The binder covers a surface of a Swt1-like HEPN domain-containing protein from Bacillota, where hydrophobic side chains from a strand and a long loop lie beside an acidic helical stretch. All structures and binding outcomes described here are computed from modelled interfaces rather than measured.

Target sequence: MSDYTYSLPFSNERFMKGIIMMLKKENKYDLANLLRGANVQVEKGTYSYYDGGWGRSNALAAYITFFVNPEYLDILDSEENKKTLDKICSGLIPPDVGFDIKSVSFNMDLTKDFELEDDLISDLENNVNSKAYKIMGELLPEDIRTKGYQMAEAYTYLYSVENSLRLFIEKVAKEKYGEAYFSHLTIPSSLQRTISGRQKNDESNKWLSVRGTELFYLDFKDLGAVIDNNWDIFKDYFPSQSFIISKLNDMAECRNKIAHNSYVDDIERNLMKTYYNVILRQISDSVDK

Starting sequence of the 94-residue minibinder: SSVEELLEESLEIIEASEPGINDPAILERLVELVQRAVDRVGDPDERRLLERLHELARRMLAQGQAGEYASRKYLRVFAAVARGFVRYRRRARA

This is the structural model for those sequences.
């Protein structure tokens, strides 16, 4: 261990982002939310052993300070949070840097402002949010809150892949058939009726915005059917028809659970992330154009 | 009274007034306590933060003078910042 670098291989900003990411990975979403916009600083000391009589040979003492929004200092500054952040930081600092963490501290970022929006809409939202906050923070089991954050992340992957597929289909079809592309797509009559029915329903509910073009009125599995029934114009983007259709069918099952507010577990969420990345890689050239 | 004691008194007022404050006299007391804290702080960055807290208290007073309850968001933010500042000051002075 004679070749410690004594220098972090990332900026304080990247370190802070890594800490937030690891907190979310460890299901510490409340702590991650309170640390949004915080700054982290690492101060190195002398040899680790001279601080507290313990340490790796030739390692330096490291003192980590989180500078936080004035609004959050009191709730953040606990031994439990310090212990959690000590563990996270210890895992993120590469072993060849040669730091032994001796303390994790919180301090106030006096340069941060707290938001003071003073209008009627803000006051109404505060009253509604205060009631919901009390239910969320004080009455709901922590398990339900944690699962809520995880479901929000899963929804982001679902929303992104589903709408990227809509844009992809539209762009490829427009390139082949022009602006009237939808009339040239092979669409089963049952799906055409679904689109028409949903368009009429949205138009009759004047308080609802319209969704967009025809593809925005199809469910996720129906987008797969459009690709399948029009394979000749999509075949150059995927390794095979069965490859893309099987992945879209698997994702459609997970999508149905999310649509019914049913919890999707770690395995299902990881499959969504994986299939999201695989599908986006396949279609990225057309979306970038 | 010290800056910390002034802010702690303001916190006691807020806690005693659950579930909210609409009395302008109580809100005037909050403004006065924070103003006295502003007057006692020498550090410019600390004073700027306390002046922001004073402005928040004045907004709540304006709401009470209009016959409304002080915003629950404003009360929550005031209390959170006041508690954090007391903790920060005591750590810095220890």
């Amino acid at each position: 261990m004679s070749d410690y670098t004594y220098s972090l291989p990332f900026s304080n900003e990247r370190f802070m982002k890594g800490i937030i990411m690891m907190l979310k990975k460890e299901n510490k979403y409340d702590l991650a939310n309170l640390l949004r916009g915080a700054n982290v600083q690492v101060e190195k000391g002398t040899y680790s052993y001279y601080d507290g009589g313990w340490g790796r040979s030739n390692a330096l003492a490291a003192y980590i300070t989180f500078f936080v929004n004035p609004e959050y200092l009191d709730i953040l500054d606990s031994e439990e949070n310090k212990k959690t952040l000590d563990k996270i930081c210890s895992g993120l600092i590469p072993p060849d840097v040669g730091f032994d963490i001796k303390s994790v501290s919180f301090n106030m970022d006096l340069t941060k402002d707290f938001e003071l929006e003073d209008d009627l809409i803000s006051d109404l939202e505060n009253n509604v949010n205060s009631k919901a906050y009390k239910i969320m923070g004080e009455l709901l089991p922590e398990d339900i809150r944690t699962k809520g954050y995880q479901m929000a992340e899963a929804y982001t992957y679902l929303y992104s892949v589903e709408n990227s597929l809509r844009l992809f289909i539209e762009k490829v079809a427009k390139e082949k058939y022009g602006e009237a592309y939808f009339s040239h797509l092979t669409i089963p009559s049952s799906l055409q009726r679904t689109i028409s029915g949903r368009q009429k329903n949205d138009e009759s509910n004047k308080w609802l915005s319209v969704r967009g073009t025809e593809l925005f009125y199809l469910d996720f599995k129906d987008l797969g059917a459009v690709i399948d029934n029009n394979w000749d114009i999509f075949k150059d983007y995927f390794p095979s028809q069965s490859f893309i259709i099987s992945k879209l069918n698997d994702m459609a099952e997970c999508r149905n659970k999310i649509a019914h507010n049913s919890y999707v577990d770690d395995i299902e969420r990881n499959l969504m992330k994986t299939y999201y990345n695989v599908i986006l890689r396949q279609i990225s050239d057309s979306v970038d154009k | 009274s010290s800056v910390e004691e002034l802010l702690e008194e303001s916190l006691e007022i807020i806690e005693a007034s659950e579930p909210g404050i609409n009395d302008p006299a109580i809100l005037e007391r909050l403004v006065e306590l924070v103003q006295r804290a502003v007057d006692r702080v020498g550090d410019p960055d600390e004073r700027r933060l306390l002046e922001r807290l004073h402005e928040l208290a004045r907004r709540m007073l304006a709401q009470g003078q209009a016959g409304e309850y002080a915003s629950r968001k404003y009360l929550r933010v005031f209390a959170a910042v006041a508690r954090g500042f007391v903790r920060y000051r005591r750590r810095a002075r220890a």

Binder helices 3 and 4 face this surface. Each mutant is compared with the parent sequence, the best design so far, and mutations carry forward only where stated.

## A80→T + R91→F

In binder helix 4, A80 rests against target E71, while R91 pairs with target D77 and hydrogen-bonds to the F106 backbone. In the predictions, this mutant looks like a large step backward. No reliable binding arrangement emerges, possibly because phenylalanine supplies neither charge nor a side-chain hydrogen-bond donor.

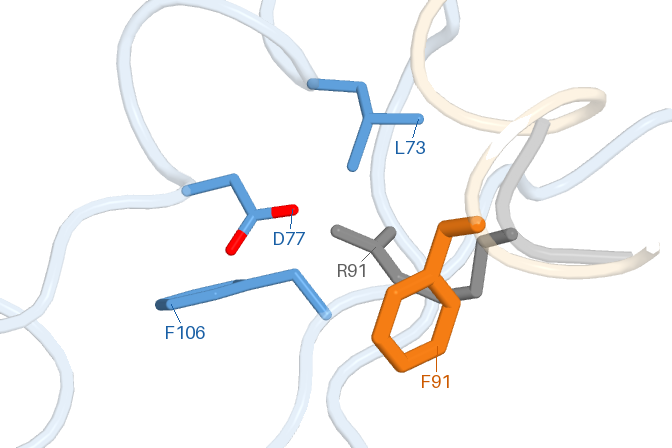
R91→F on the parent pose, with the old side chain gray, the new orange, and target L73, D77 and F106 blue. In every panel, a dashed line is a polar contact in that particular model; a bond that most other predictions lack is treated as absent in the text.

## R83→Q + Y88→E

On the same helix, R83 forms a salt bridge with target D74, and Y88 covers target M108. With these mutations, the complex is predicted to weaken greatly. Its geometry becomes uncertain; removing positive charge and placing a carboxylate near methionine may both contribute.

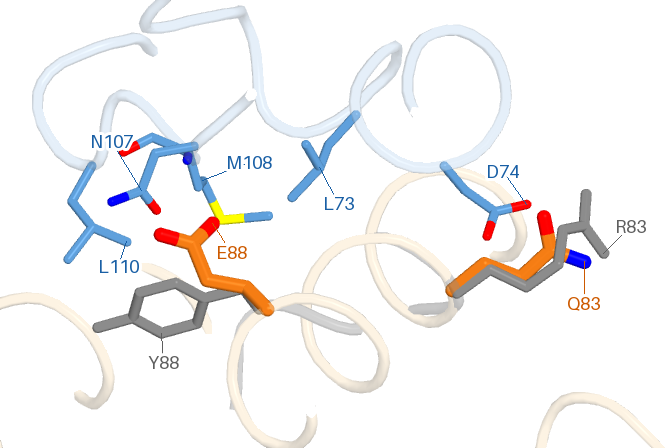
R83→Q + Y88→E on the parent pose, near target D74 and M108.

## Q63→E + R72→Y + F85→V

Binder Q63 (helix 3) and R72 (helix 4) graze target D118 and N127, respectively, while F85 contacts target M108. The predicted effect is reduced binding. The binder shifts: V85 still meets target M108, but E63 and Y72 lack steady partners. Binder K73 gains a salt bridge to target D118, while V81 leaves target P70. Thinner hydrophobic packing may outweigh the gains.

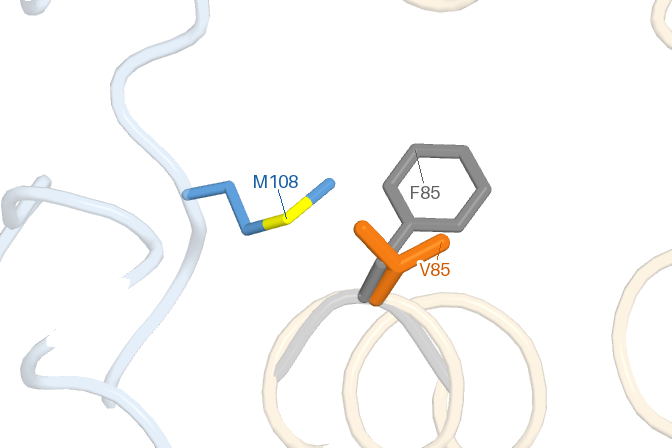
F85→V beside target M108, with the parent overlaid on the mutant pose.

## Y74→W + R87→Q

In helix 4, Y74 lies against target L116 and D118, and R87 bridges target D74 and D77. This variant is expected to be less able to bind. Both replacements only brush the target, and binder A80 and V81 lose target E71. The missing salt bridges are a plausible cause, though tryptophan may also fit poorly.

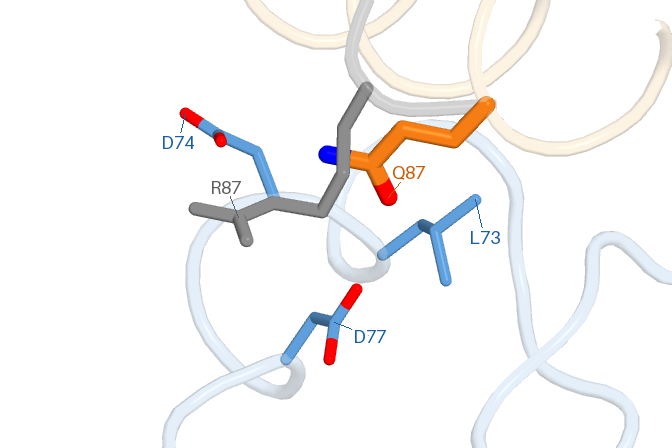
R87→Q with target L73, D74 and D77.

## R76→Q + R83→A

R76, in helix 4, has no stable target partner, whereas R83 pairs with target D74. As modelled, the mutant looks like a step backward. A83 still touches D74 without the salt bridge, and Q76 remains unengaged, suggesting that charge matters beyond simple contact.

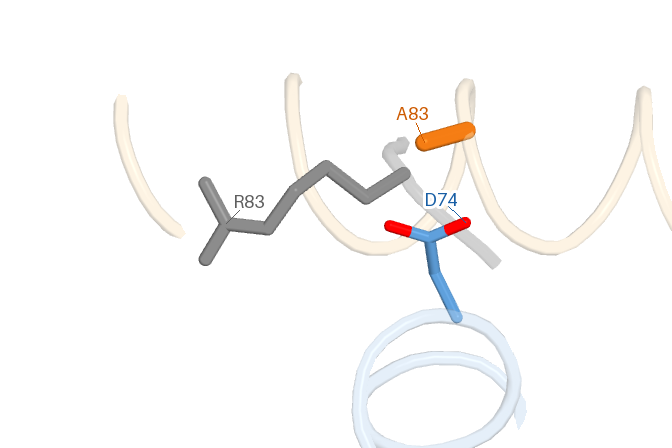
R83→A beside target D74.

## K73→Y + R87→F

Helix 4 residue K73 skims target E115 and N126, while R87 engages target D74 and D77. Owing to these mutations, the computed complex weakens sharply. The binder cannot be placed reliably, perhaps because aromatic rings cannot replace positive charges facing carboxylates.

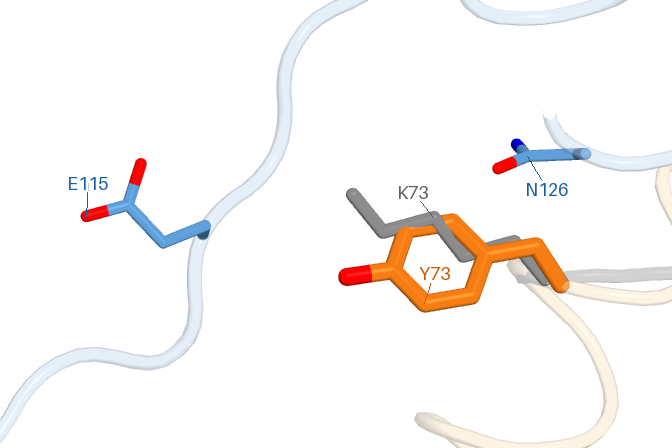
K73→Y on the parent pose, near target E115 and N126.

## R59→W + V77→A + R91→Y

Binder R59 (helix 3) hydrogen-bonds to the target L116 backbone, V77 meets target F114, and R91 holds target D77 and F106. The prediction is greatly reduced binding. No dependable pose remains, plausibly because polar anchors and hydrophobic packing are disturbed together.

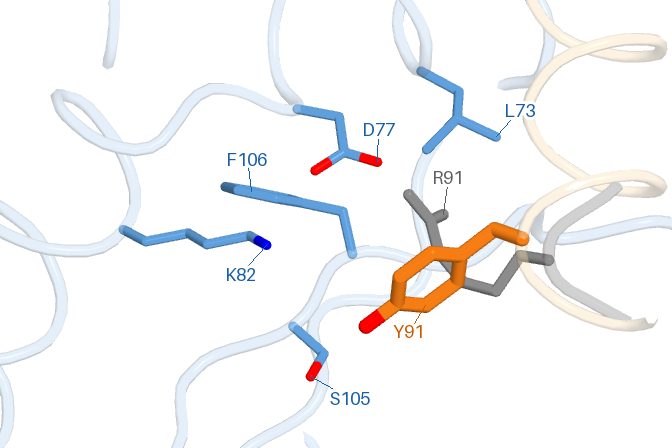
R91→Y on the parent pose, near target D77 and F106.

## A80→S + V81→I

Binder A80 touches target E71, and its neighbour V81 nestles among target P70, E71 and F114. This variant is expected to leave the binder far less able to bind. S80 makes only glancing contacts, I81 loses target E71, and binder R91 approaches the like-charged target K82. The bulkier isoleucine may displace helix 4, although serine could share responsibility.

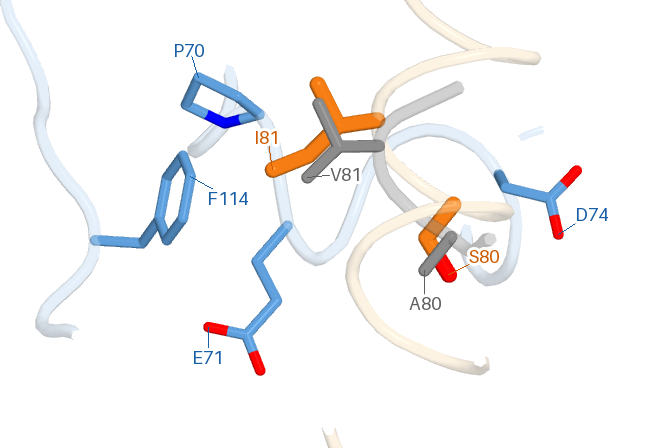
A80→S + V81→I with target P70, E71, D74 and F114.

## D45→E + R52→Q + Y88→V

In helix 3, D45 contacts target L110 and R52 lies against target F114; binder Y88 covers target M108. Computationally, this mutant looks like a major setback. Its placement is unresolved, and the smaller residues at 52 and 88 may leave the hydrophobic patch poorly covered.

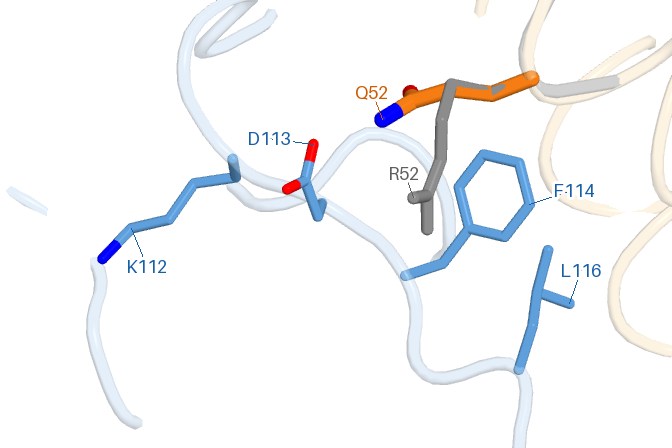
R52→Q on the parent pose, near target D113, F114 and L116.

## D45→I + Q63→E

At opposite ends of helix 3, D45 meets target L110 and Q63 grazes target D118. With these mutations, the modelled complex weakens. I45 retains L110, E63 has no steady partner, and binder R52 gains hydrogen bonds to the target backbone. However, binder L49 and V81 lose target P70 and E71, respectively, which may cost more.

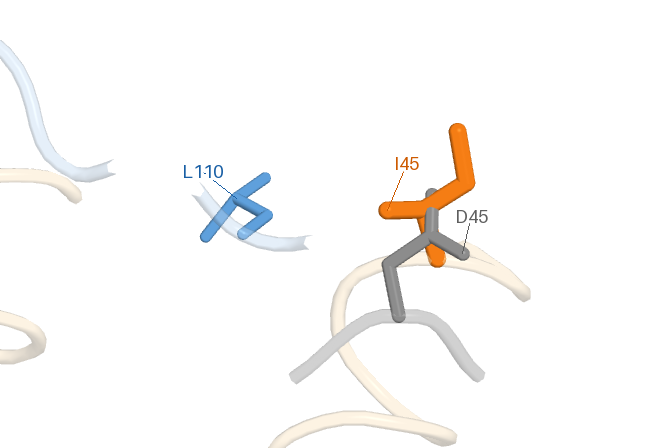
D45→I beside target L110.

## R72→V + A80→N + R91→K

Along helix 4, R72 brushes target N127, A80 contacts target E71, and R91 engages target D77 and F106. The predicted effect is enhanced binding, and this mutant becomes the parent sequence. The pose shifts, with V72 grazing target N126 and N80 retaining target E71. K91 preserves the salt bridge and backbone hydrogen bond, as expected of a cationic donor. These similar contacts do not explain the gain or single out a mutation.

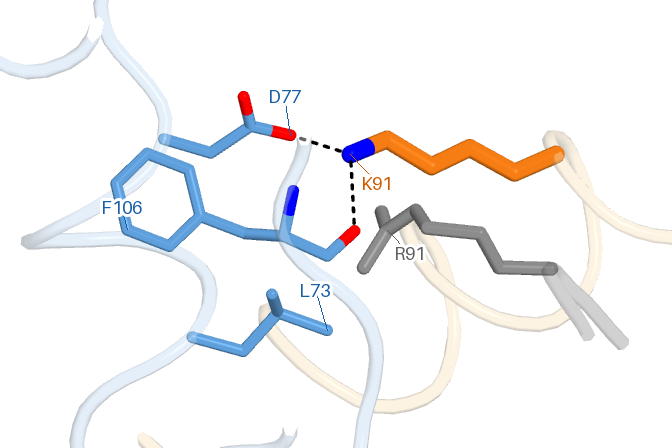
R91→K with target L73, D77 and F106.

## R52→E + Y88→F + K91→N

Binder R52 now pairs with target D113, contacts F114 and hydrogen-bonds to the L110 and K112 backbones. Binder Y88 covers target M108 and L110, and K91 holds target D77 and F106. This variant is expected to bind far less well. No credible pose results; glutamate probably repels target D113, and asparagine cannot form a salt bridge.

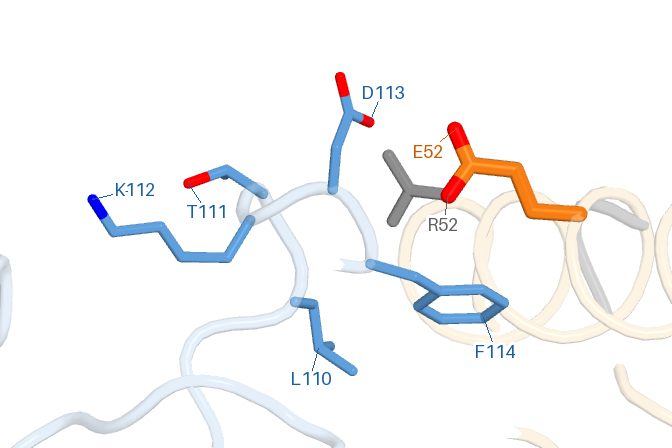
R52→E on the parent pose, near target L110, K112, D113 and F114.

## E46→D + L49→N

In helix 3, E46 scarcely reaches target L110, whereas L49 sits among target P70, M108 and F114. The mutant looks much worse in the predictions. It has no well-defined pose, most plausibly because a polar amide suits this hydrophobic cluster poorly.

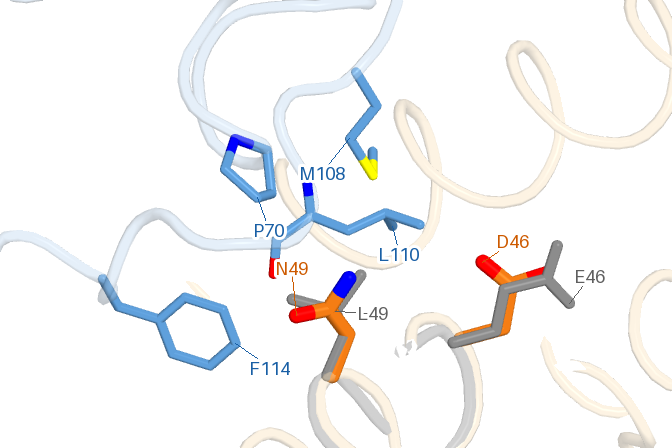
E46→D + L49→N on the parent pose, near target P70, M108, L110 and F114.

## E68→R + K91→Y

Binder loop residue E68 lightly touches target N127, while K91 engages target D77 and F106. Owing to this pair, the complex is predicted to weaken greatly. No reliable arrangement is found. Lost charge at 91 is a likely contributor, consistent with the earlier neutral replacements there.

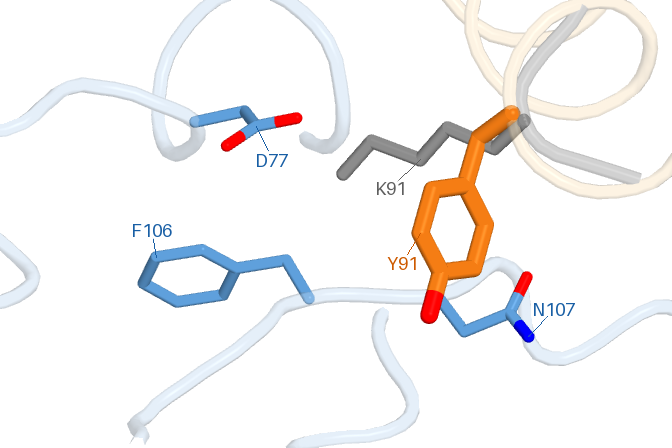
K91→Y on the parent pose, near target D77, F106 and N107.

## D45→P + E68→R

Binder D45 rests on target L110, and E68 grazes target N127. The prediction is enhanced binding, and both mutations are kept. In a shifted pose, P45 retains L110, R68 forms a salt bridge with target D123, and binder S71 switches its hydrogen bond from target N126 to D123. Binder R52 gains a hydrogen bond to the target F114 backbone. Charge reversal plausibly suits this acidic site, and proline may be accommodated early in helix 3, but neither effect is isolated.

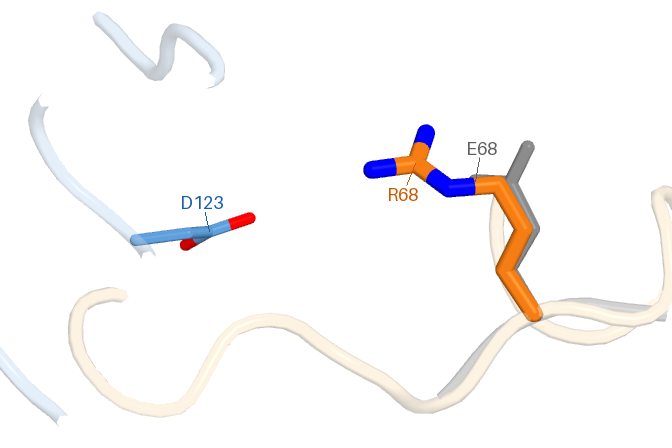
E68→R beside target D123, with the parent overlaid on the mutant pose.

## What the predictions favor

The best design carries D45→P + E68→R + R72→V + A80→N + R91→K. Its interface is confidently modelled, and its predicted binding is far better than that of the starting design.

Final sequence: SSVEELLEESLEIIEASEPGINDPAILERLVELVQRAVDRVGDPPERRLLERLHELARRMLAQGQAGRYASVKYLRVFANVARGFVRYRRKARA

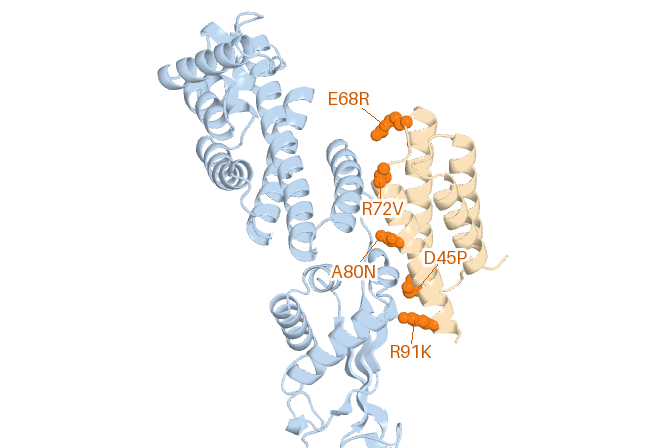
The final complex, with the target pale blue, the binder pale orange and side chains differing from the start as orange spheres.

The predictions favor a hydrophobic centre, with binder L49, L53, L56, V77, V81, F85 and Y88 covering target P70, M108, L110, F114 and L116. Around it, they favor positive side chains facing target aspartates: R83, R87 and K91 opposite D74 and D77, R52 opposite D113, and R68 opposite D123. Binder R52, R59, Y74 and K91 also donate hydrogen bonds to the target backbone.

They disfavor neutralizing or reversing these charges, introducing polar residues at 49 or 88, and resizing the central hydrophobic side chains. Because every mutant combines changes, these preferences for individual positions remain inferences.